# Nanobody replacements against UPF0235 protein E3J79_02460

Target, the bacterial UPF0235 protein E3J79_02460: MALICIIKVIPSSGRSAWTLDKSGILKCYLKSAPEKGKANKELIKMLADALSIEQKRISIVGGLTSRTKRIKIDLAINLSQLCEKLHLDYQQKVC

Starting nanobody, numbered sequentially along the chain: QVQLVESGGGLVQAGGSLRLSCAASGFIENFLSIWWYRQAPGKEREWVAAILMFVPRSWYADSVKGRFTISRDNAKNTVYLQMNSLKPEDTAVYYCNVRALLGLDELHEYWGQGTQVTVSA

Every structure and reported effect comes from computational prediction of the interface, not from measurement.

## Candidate 1

Replacing Asn30 to Gly, Phe54 to Asn and Pro56 to Arg gives a nanobody expected to be a much weaker binder than the starting design, which remains the incumbent. No reliable pose emerges. In the incumbent's CDR2, Phe54 rests against target Leu20, Gly24, Leu79 and Cys83, and Pro56 meets target Asp89, while Asn30 has no stable partner. Losing the ring from a largely hydrophobic patch may contribute.

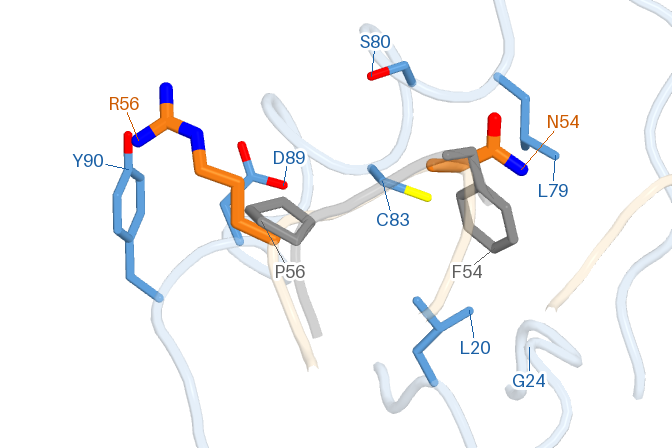
Phe54 to Asn and Pro56 to Arg near target Leu20, Leu79, Cys83 and Asp89, with old side chains gray, new ones orange and target residues blue. These views use one predicted model apiece and draw its polar contacts as dashes; some don't hold up in repeat predictions, and the text doesn't count them.

## Candidate 2

With Val55 to Ile and Arg57 to Leu, the nanobody underperforms in silico. Position 55 exchanges target Cys83 and Asp89 for Leu20, while position 57 keeps target Tyr90 but loses Leu20. Added hydrophobicity apparently does not compensate for the altered fit of CDR2.

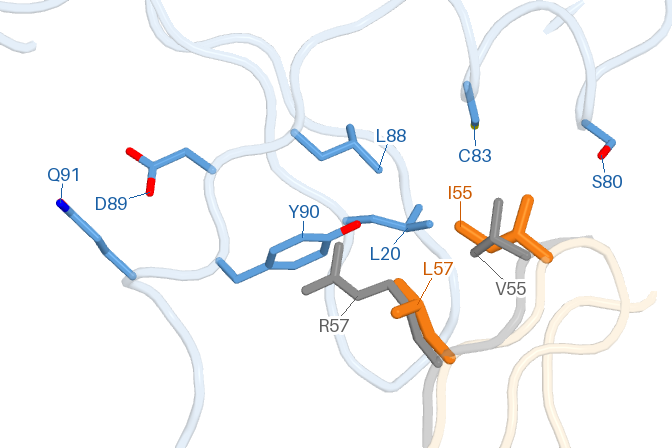
Val55 to Ile and Arg57 to Leu near target Leu20, Cys83, Asp89 and Tyr90.

## Candidate 3

Arg99 to Ser and Leu102 to Arg, both in CDR3, yield a much weaker predicted binder, with no dependable pose. The incumbent's Arg99 lies against target Ser23 and hydrogen-bonds to it, whereas Leu102 makes no lasting contact. Serine is probably too short to reach the same partner.

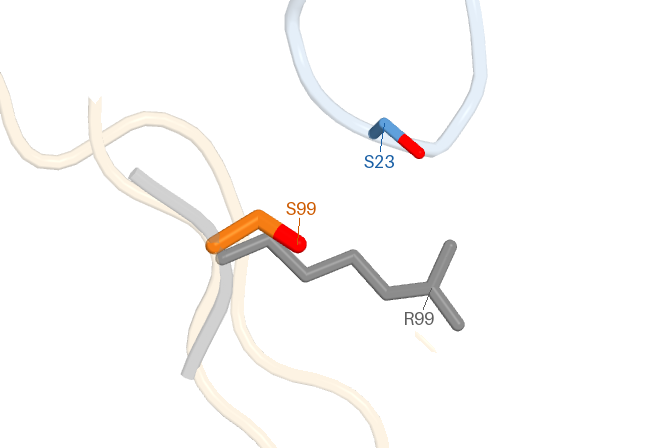
Arg99 to Ser near target Ser23, with the variant overlaid on the incumbent's pose.

## Candidate 4

The pairing of Asn30 to Arg and Leu52 to Tyr underperforms heavily in silico. Its placement is uncertain, so new contacts cannot be read. The incumbent's Leu52 fits against target Leu20 and Gly24, where a larger, rigid ring may be hard to accommodate.

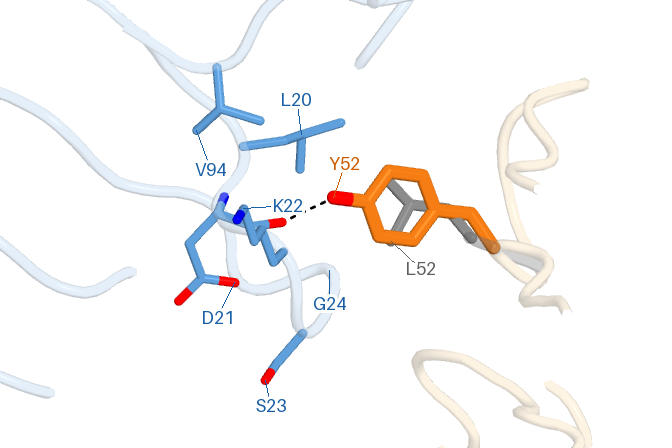
Leu52 to Tyr beside target Leu20 through Gly24.

## Candidate 5

Leu52 to Ala with Glu106 to Gln is expected to be a weaker binder. Ala52 only grazes target Leu20 and loses Gly24, and position 106 stays unengaged. Binder Trp59 gains target Leu20 and Asp21, and binder Ser33 gains a hydrogen bond to the target Lys22 backbone, but binder Arg99 loses its bond to target Ser23. Alanine may leave space that these rearrangements fill poorly.

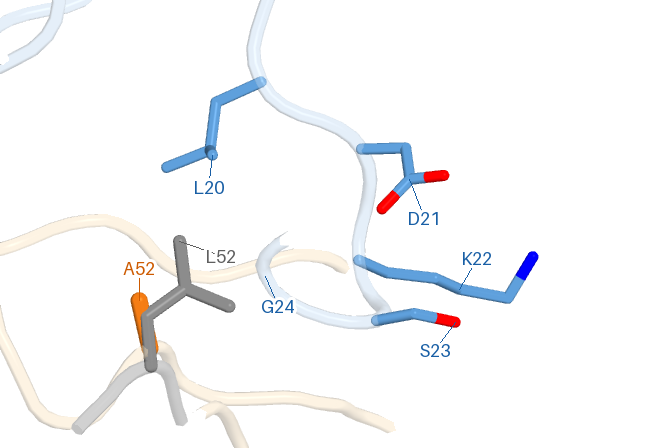
Leu52 to Ala beside target Leu20 through Gly24.

## Candidate 6

A nanobody carrying Ser33 to Tyr and Leu101 to Tyr underperforms by a wide margin in silico and cannot be placed reliably. In the incumbent's CDR1, Ser33 sits against target Ser23 and hydrogen-bonds to its backbone, while Leu101 in CDR3 touches target Ile6. Either tyrosine could crowd these close contacts.

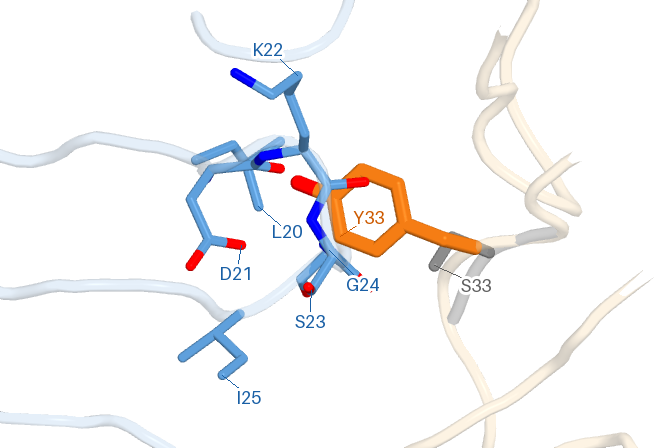
Ser33 to Tyr beside target Leu20 through Ile25, with the variant overlaid on the incumbent's pose.

## Candidate 7

Combining Asn30 to Tyr with Leu52 to Phe gives a much weaker predicted binder, without a settled pose. Phenylalanine lacks tyrosine's hydroxyl, so this result and candidate 4 together suggest that ring bulk suits the surface at target Leu20 and Gly24 poorly. Both candidates also alter position 30, however.

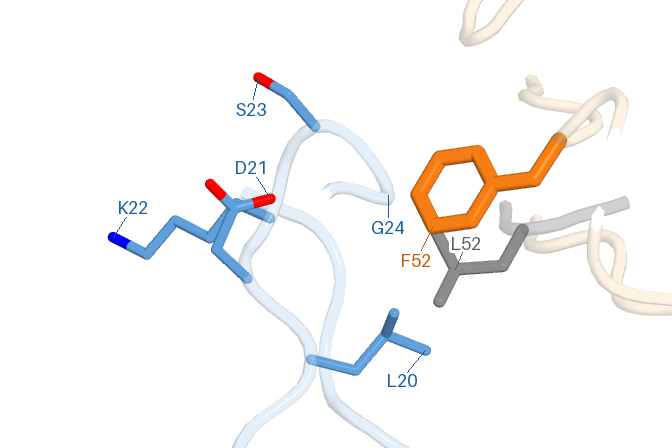
Leu52 to Phe beside target Leu20 through Gly24.

## Candidate 8

With Asn30 to Phe, Phe54 to His and Glu106 to Pro, the nanobody outperforms the starting design in silico and becomes the incumbent. Phe30 reaches target Ile4, Cys5 and Ile6, a hydrophobic strand that Asn30 left unused. His54 retains target Leu79 and the backbone hydrogen bond to Ser80, but gives up Leu20, Gly24 and Cys83. Pro106 has no stable partner.

Elsewhere, binder Leu32 gains target Ile25, and binder Val55 gains target Leu20 and Leu88. Binder Trp35 loses target Ser23 and its bond to the Lys22 backbone, and binder Trp47 leaves target Lys22. The new nonpolar contacts plausibly outweigh these losses, though no replacement can be credited alone.

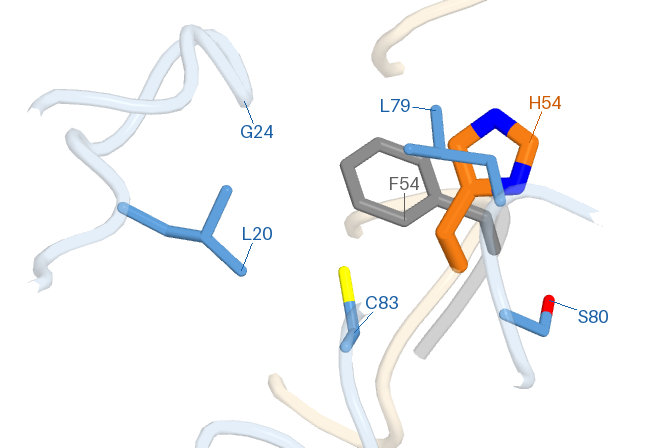
Phe54 to His near target Leu20, Gly24, Leu79, Ser80 and Cys83.

## Candidate 9

Leu104 to Arg and Leu107 to Met produce a nanobody expected to be a weaker binder than the incumbent. Leu104 lies against target Gly62, Thr68, Lys69 and Arg70, but Arg104 holds none of them, perhaps repelled by the two basic residues. Met107 keeps target Ile25 and adds Ser23. Binder Leu32 and Leu52 lose target Ile25 and Leu20, respectively.

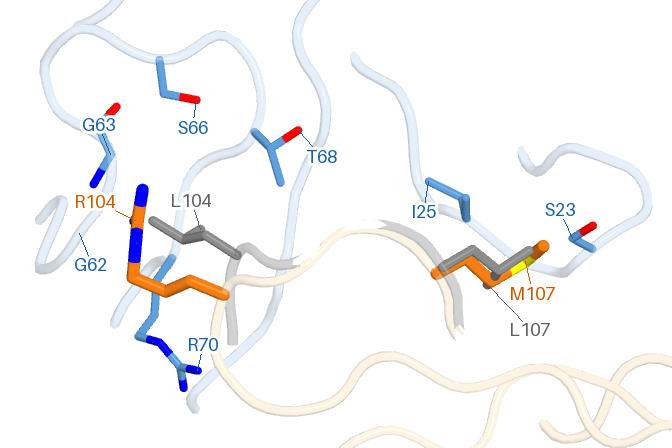
Leu104 to Arg and Leu107 to Met near target Ser23, Ile25, Gly62, Thr68 and Arg70.

## Candidate 10

The pairing of Ile34 to Val and Asp105 to Gly outperforms in silico, so both replacements join those of candidate 8 in the new incumbent. Neither position contacts the target steadily before or after, and the contacts do not explain the gain. Changes in internal packing or CDR3 flexibility are possible causes.

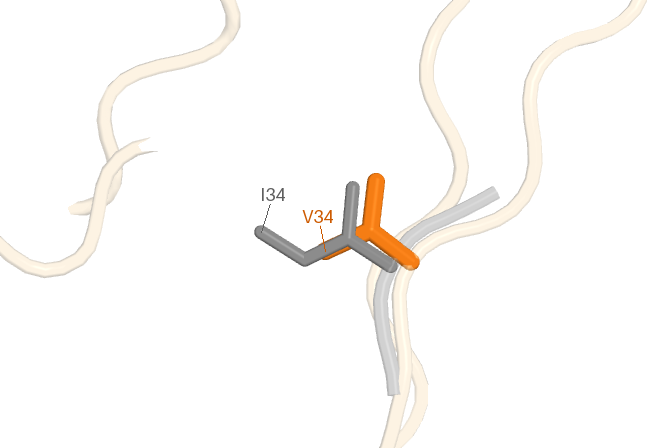
Ile34 to Val, with no target residue close enough to be drawn.

## Candidate 11

Ser33 to Asn, Val55 to Asn and Arg99 to Asn together give a much weaker predicted binder, whose pose is unresolved. The incumbent's Ser33 and Arg99 both hydrogen-bond to target Ser23, and its Val55 nestles among target Leu20, Cys83, Leu88 and Asp89. Asparagine may offer the wrong reach at the first site and too much polarity at the second.

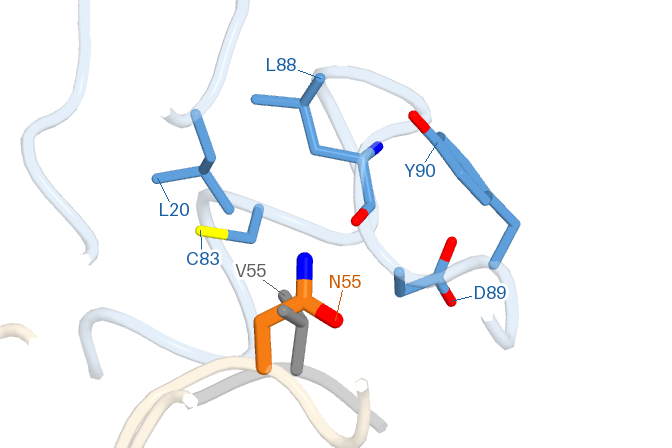
Val55 to Asn near target Leu20, Cys83, Leu88 and Asp89, with the variant overlaid on the incumbent's pose.

## Candidate 12

With Phe30 to Tyr, Arg99 to Phe and Leu104 to Phe, the nanobody underperforms markedly in silico and has no credible pose. Phe99 cannot supply arginine's side-chain hydrogen bond to target Ser23. Tyr30 adds a hydroxyl where the incumbent meets target Ile4 through Ile6, and Phe104 adds bulk where it meets target Gly62 and Arg70. Any of these could contribute.

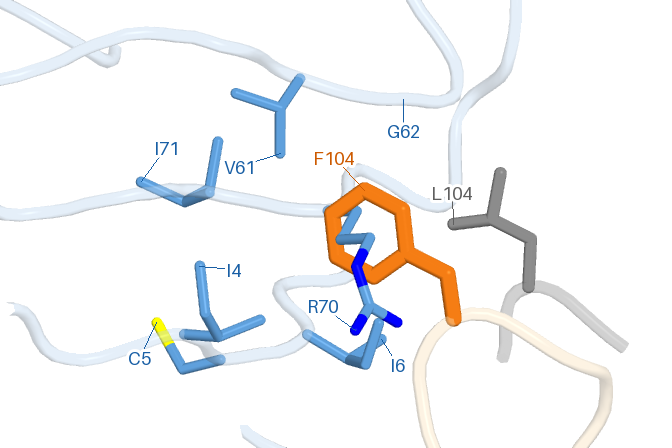
Leu104 to Phe near target Ile4, Val61, Gly62 and Arg70, with the variant overlaid on the incumbent's pose.

## Candidate 13

The combination of Glu29 to Asp, Ser33 to Phe and Ser58 to Gln is expected to be a far weaker binder. No trustworthy pose results. The incumbent's Glu29 forms a salt bridge with target Arg70, which the shorter aspartate might not reach. Phe33 removes the small hydroxyl side chain beside target Ser23, while Ser58 only brushes target Gln92 to begin with.

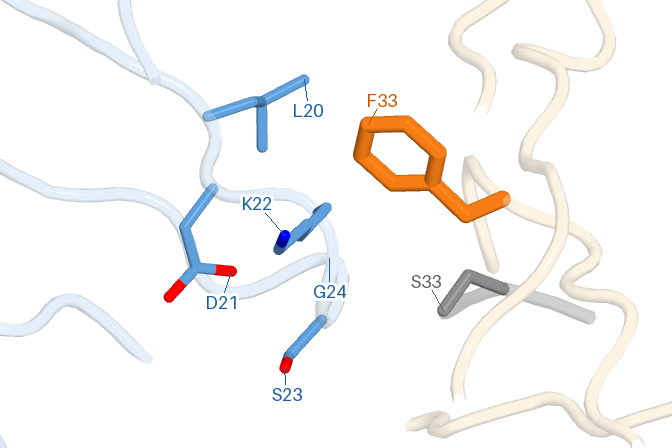
Ser33 to Phe beside target Leu20 through Gly24.

## Candidate 14

Carrying Glu29 to Gly, Arg99 to Lys and Leu104 to Phe, this candidate underperforms severely in silico. Gly29 forfeits the salt bridge to target Arg70, and Lys99 touches target Ser23 without hydrogen-bonding to it. Phe104 shifts to target Ile4 and Val61, retaining Arg70 and bonding to it through the backbone. Binder Phe30 loses target Ile4 through Ile6, suggesting that Phe104 may displace it. New contacts from binder Leu52 to target Lys22 and from binder Arg57 to the target Tyr90 backbone apparently do not compensate.

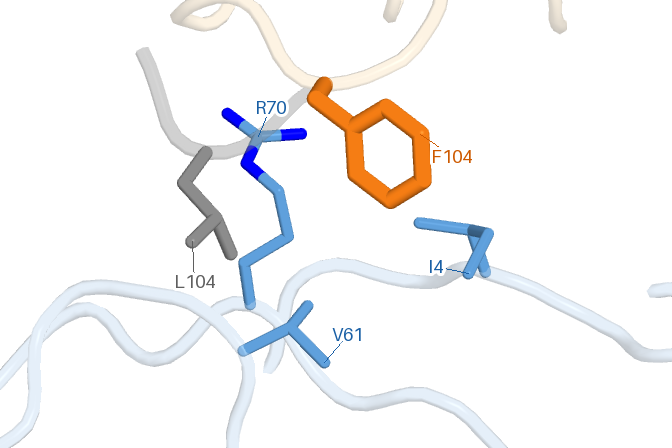
Leu104 to Phe near target Ile4, Val61 and Arg70, with the incumbent overlaid on the new pose.

## Candidate 15

Ser33 to Thr with Arg57 to Leu is predicted to be a much weaker binder and lacks a reliable placement. The incumbent's Arg57 lies against target Leu20 and Tyr90 and hydrogen-bonds to Tyr90 and the Leu88 backbone, bonds that a leucine side chain cannot make. Threonine keeps a hydroxyl, but its extra methyl group may crowd target Ser23.

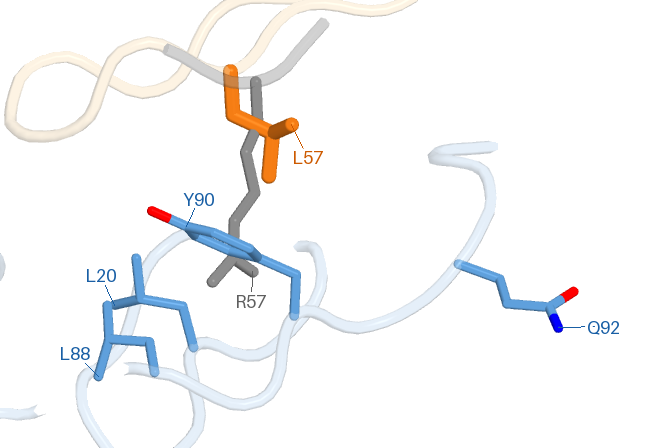
Arg57 to Leu near target Leu20, Leu88, Tyr90 and Gln92.

## Candidate 16

After Val55 to Pro and Leu101 to Gln, the nanobody underperforms greatly in silico, and its pose is indeterminate. A proline preceding Pro56 could reshape the CDR2 segment that meets target Leu20, Cys83, Leu88 and Asp89. Glutamine is also a more polar partner than leucine for target Ile6.

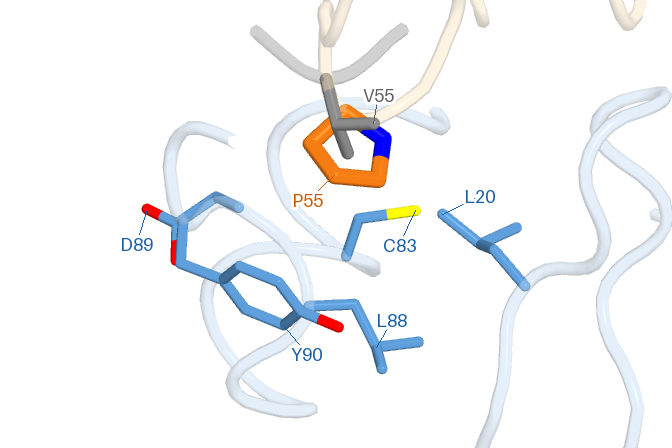
Val55 to Pro near target Leu20, Cys83, Leu88 and Asp89, with the variant overlaid on the incumbent's pose.

## Candidate 17

Leu32 to Ser and Pro56 to Tyr yield a nanobody expected to be a much weaker binder. Ser32 keeps target Gly24 but loses Ile25, and Tyr56 retains neither of proline's partners, target Asp89 and Gln91. Binder Leu101 picks up target Ile25, yet binder Phe30 leaves target Ile4 through Ile6. The loss of packing in both CDR1 and CDR2 probably contributes.

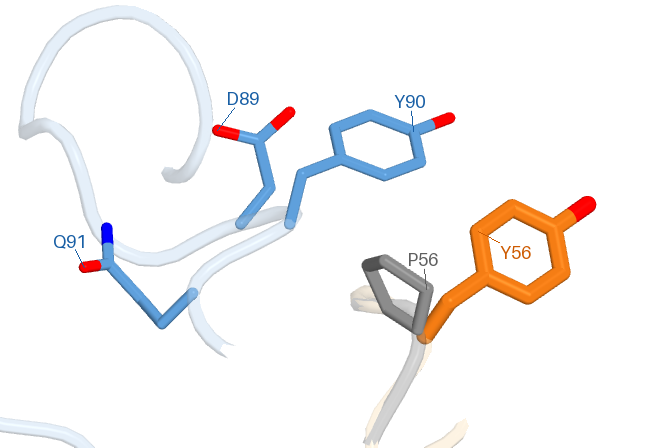
Pro56 to Tyr near target Asp89, Tyr90 and Gln91.

## Candidate 18

The CDR3 replacements Leu101 to Lys, Gly103 to Val and Leu104 to Phe underperform substantially in silico. Lys101 still touches target Ile6 but brings a positive charge close to target Arg70. Val103 loses glycine's marginal contact with those residues, and Phe104 has no stable partner. Binder Leu32 and Leu107 lose target Ile25 and Ser23, respectively. Repulsion and added bulk may together unseat the loop.

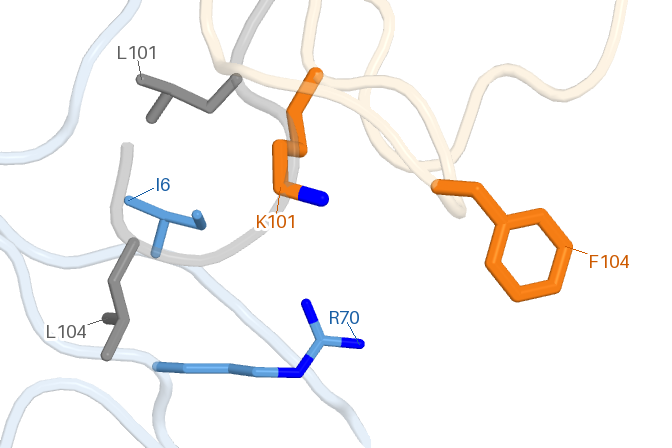
Leu104 to Phe and Leu101 to Lys near target Ile6 and Arg70, with the incumbent overlaid on the new pose.

## Final design and target preferences

Candidate 10 is the best design overall. It carries Asn30 to Phe, Ile34 to Val, Phe54 to His, Asp105 to Gly and Glu106 to Pro, has a confidently modelled interface, and is expected to be a much stronger binder than the starting nanobody.

Final sequence: QVQLVESGGGLVQAGGSLRLSCAASGFIEFFLSVWWYRQAPGKEREWVAAILMHVPRSWYADSVKGRFTISRDNAKNTVYLQMNSLKPEDTAVYYCNVRALLGLGPLHEYWGQGTQVTVSA

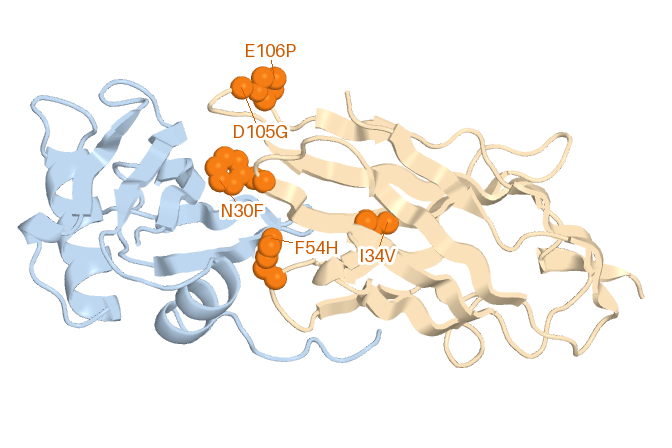
The final complex, with the target pale blue, the binder pale orange and side chains that differ from the start as orange spheres.

Because every candidate combines replacements, preferences at individual positions remain inferences. The predictions favor nonpolar cover for target Ile4 through Ile6, supplied by binder Phe30 and Leu101, and leucines at binder positions 32, 52 and 107 around target Gly24 and Ile25. Target Ser23 appears to want two hydrogen-bonding partners, the small binder Ser33 and the long binder Arg99.

In CDR2, the favored set is His54 at target Leu79 and Ser80, compact Val55 and Pro56 around target Asp89, and Arg57 bonding to target Leu88 and Tyr90. Target Arg70 is suited by an acidic partner, binder Glu29, alongside the aliphatic binder Leu104.

The predictions discourage larger side chains at binder position 33, aromatic rings at 52 and 104, alanine at 52, substitutes for the arginines at 57 and 99, and positive charge near target Arg70.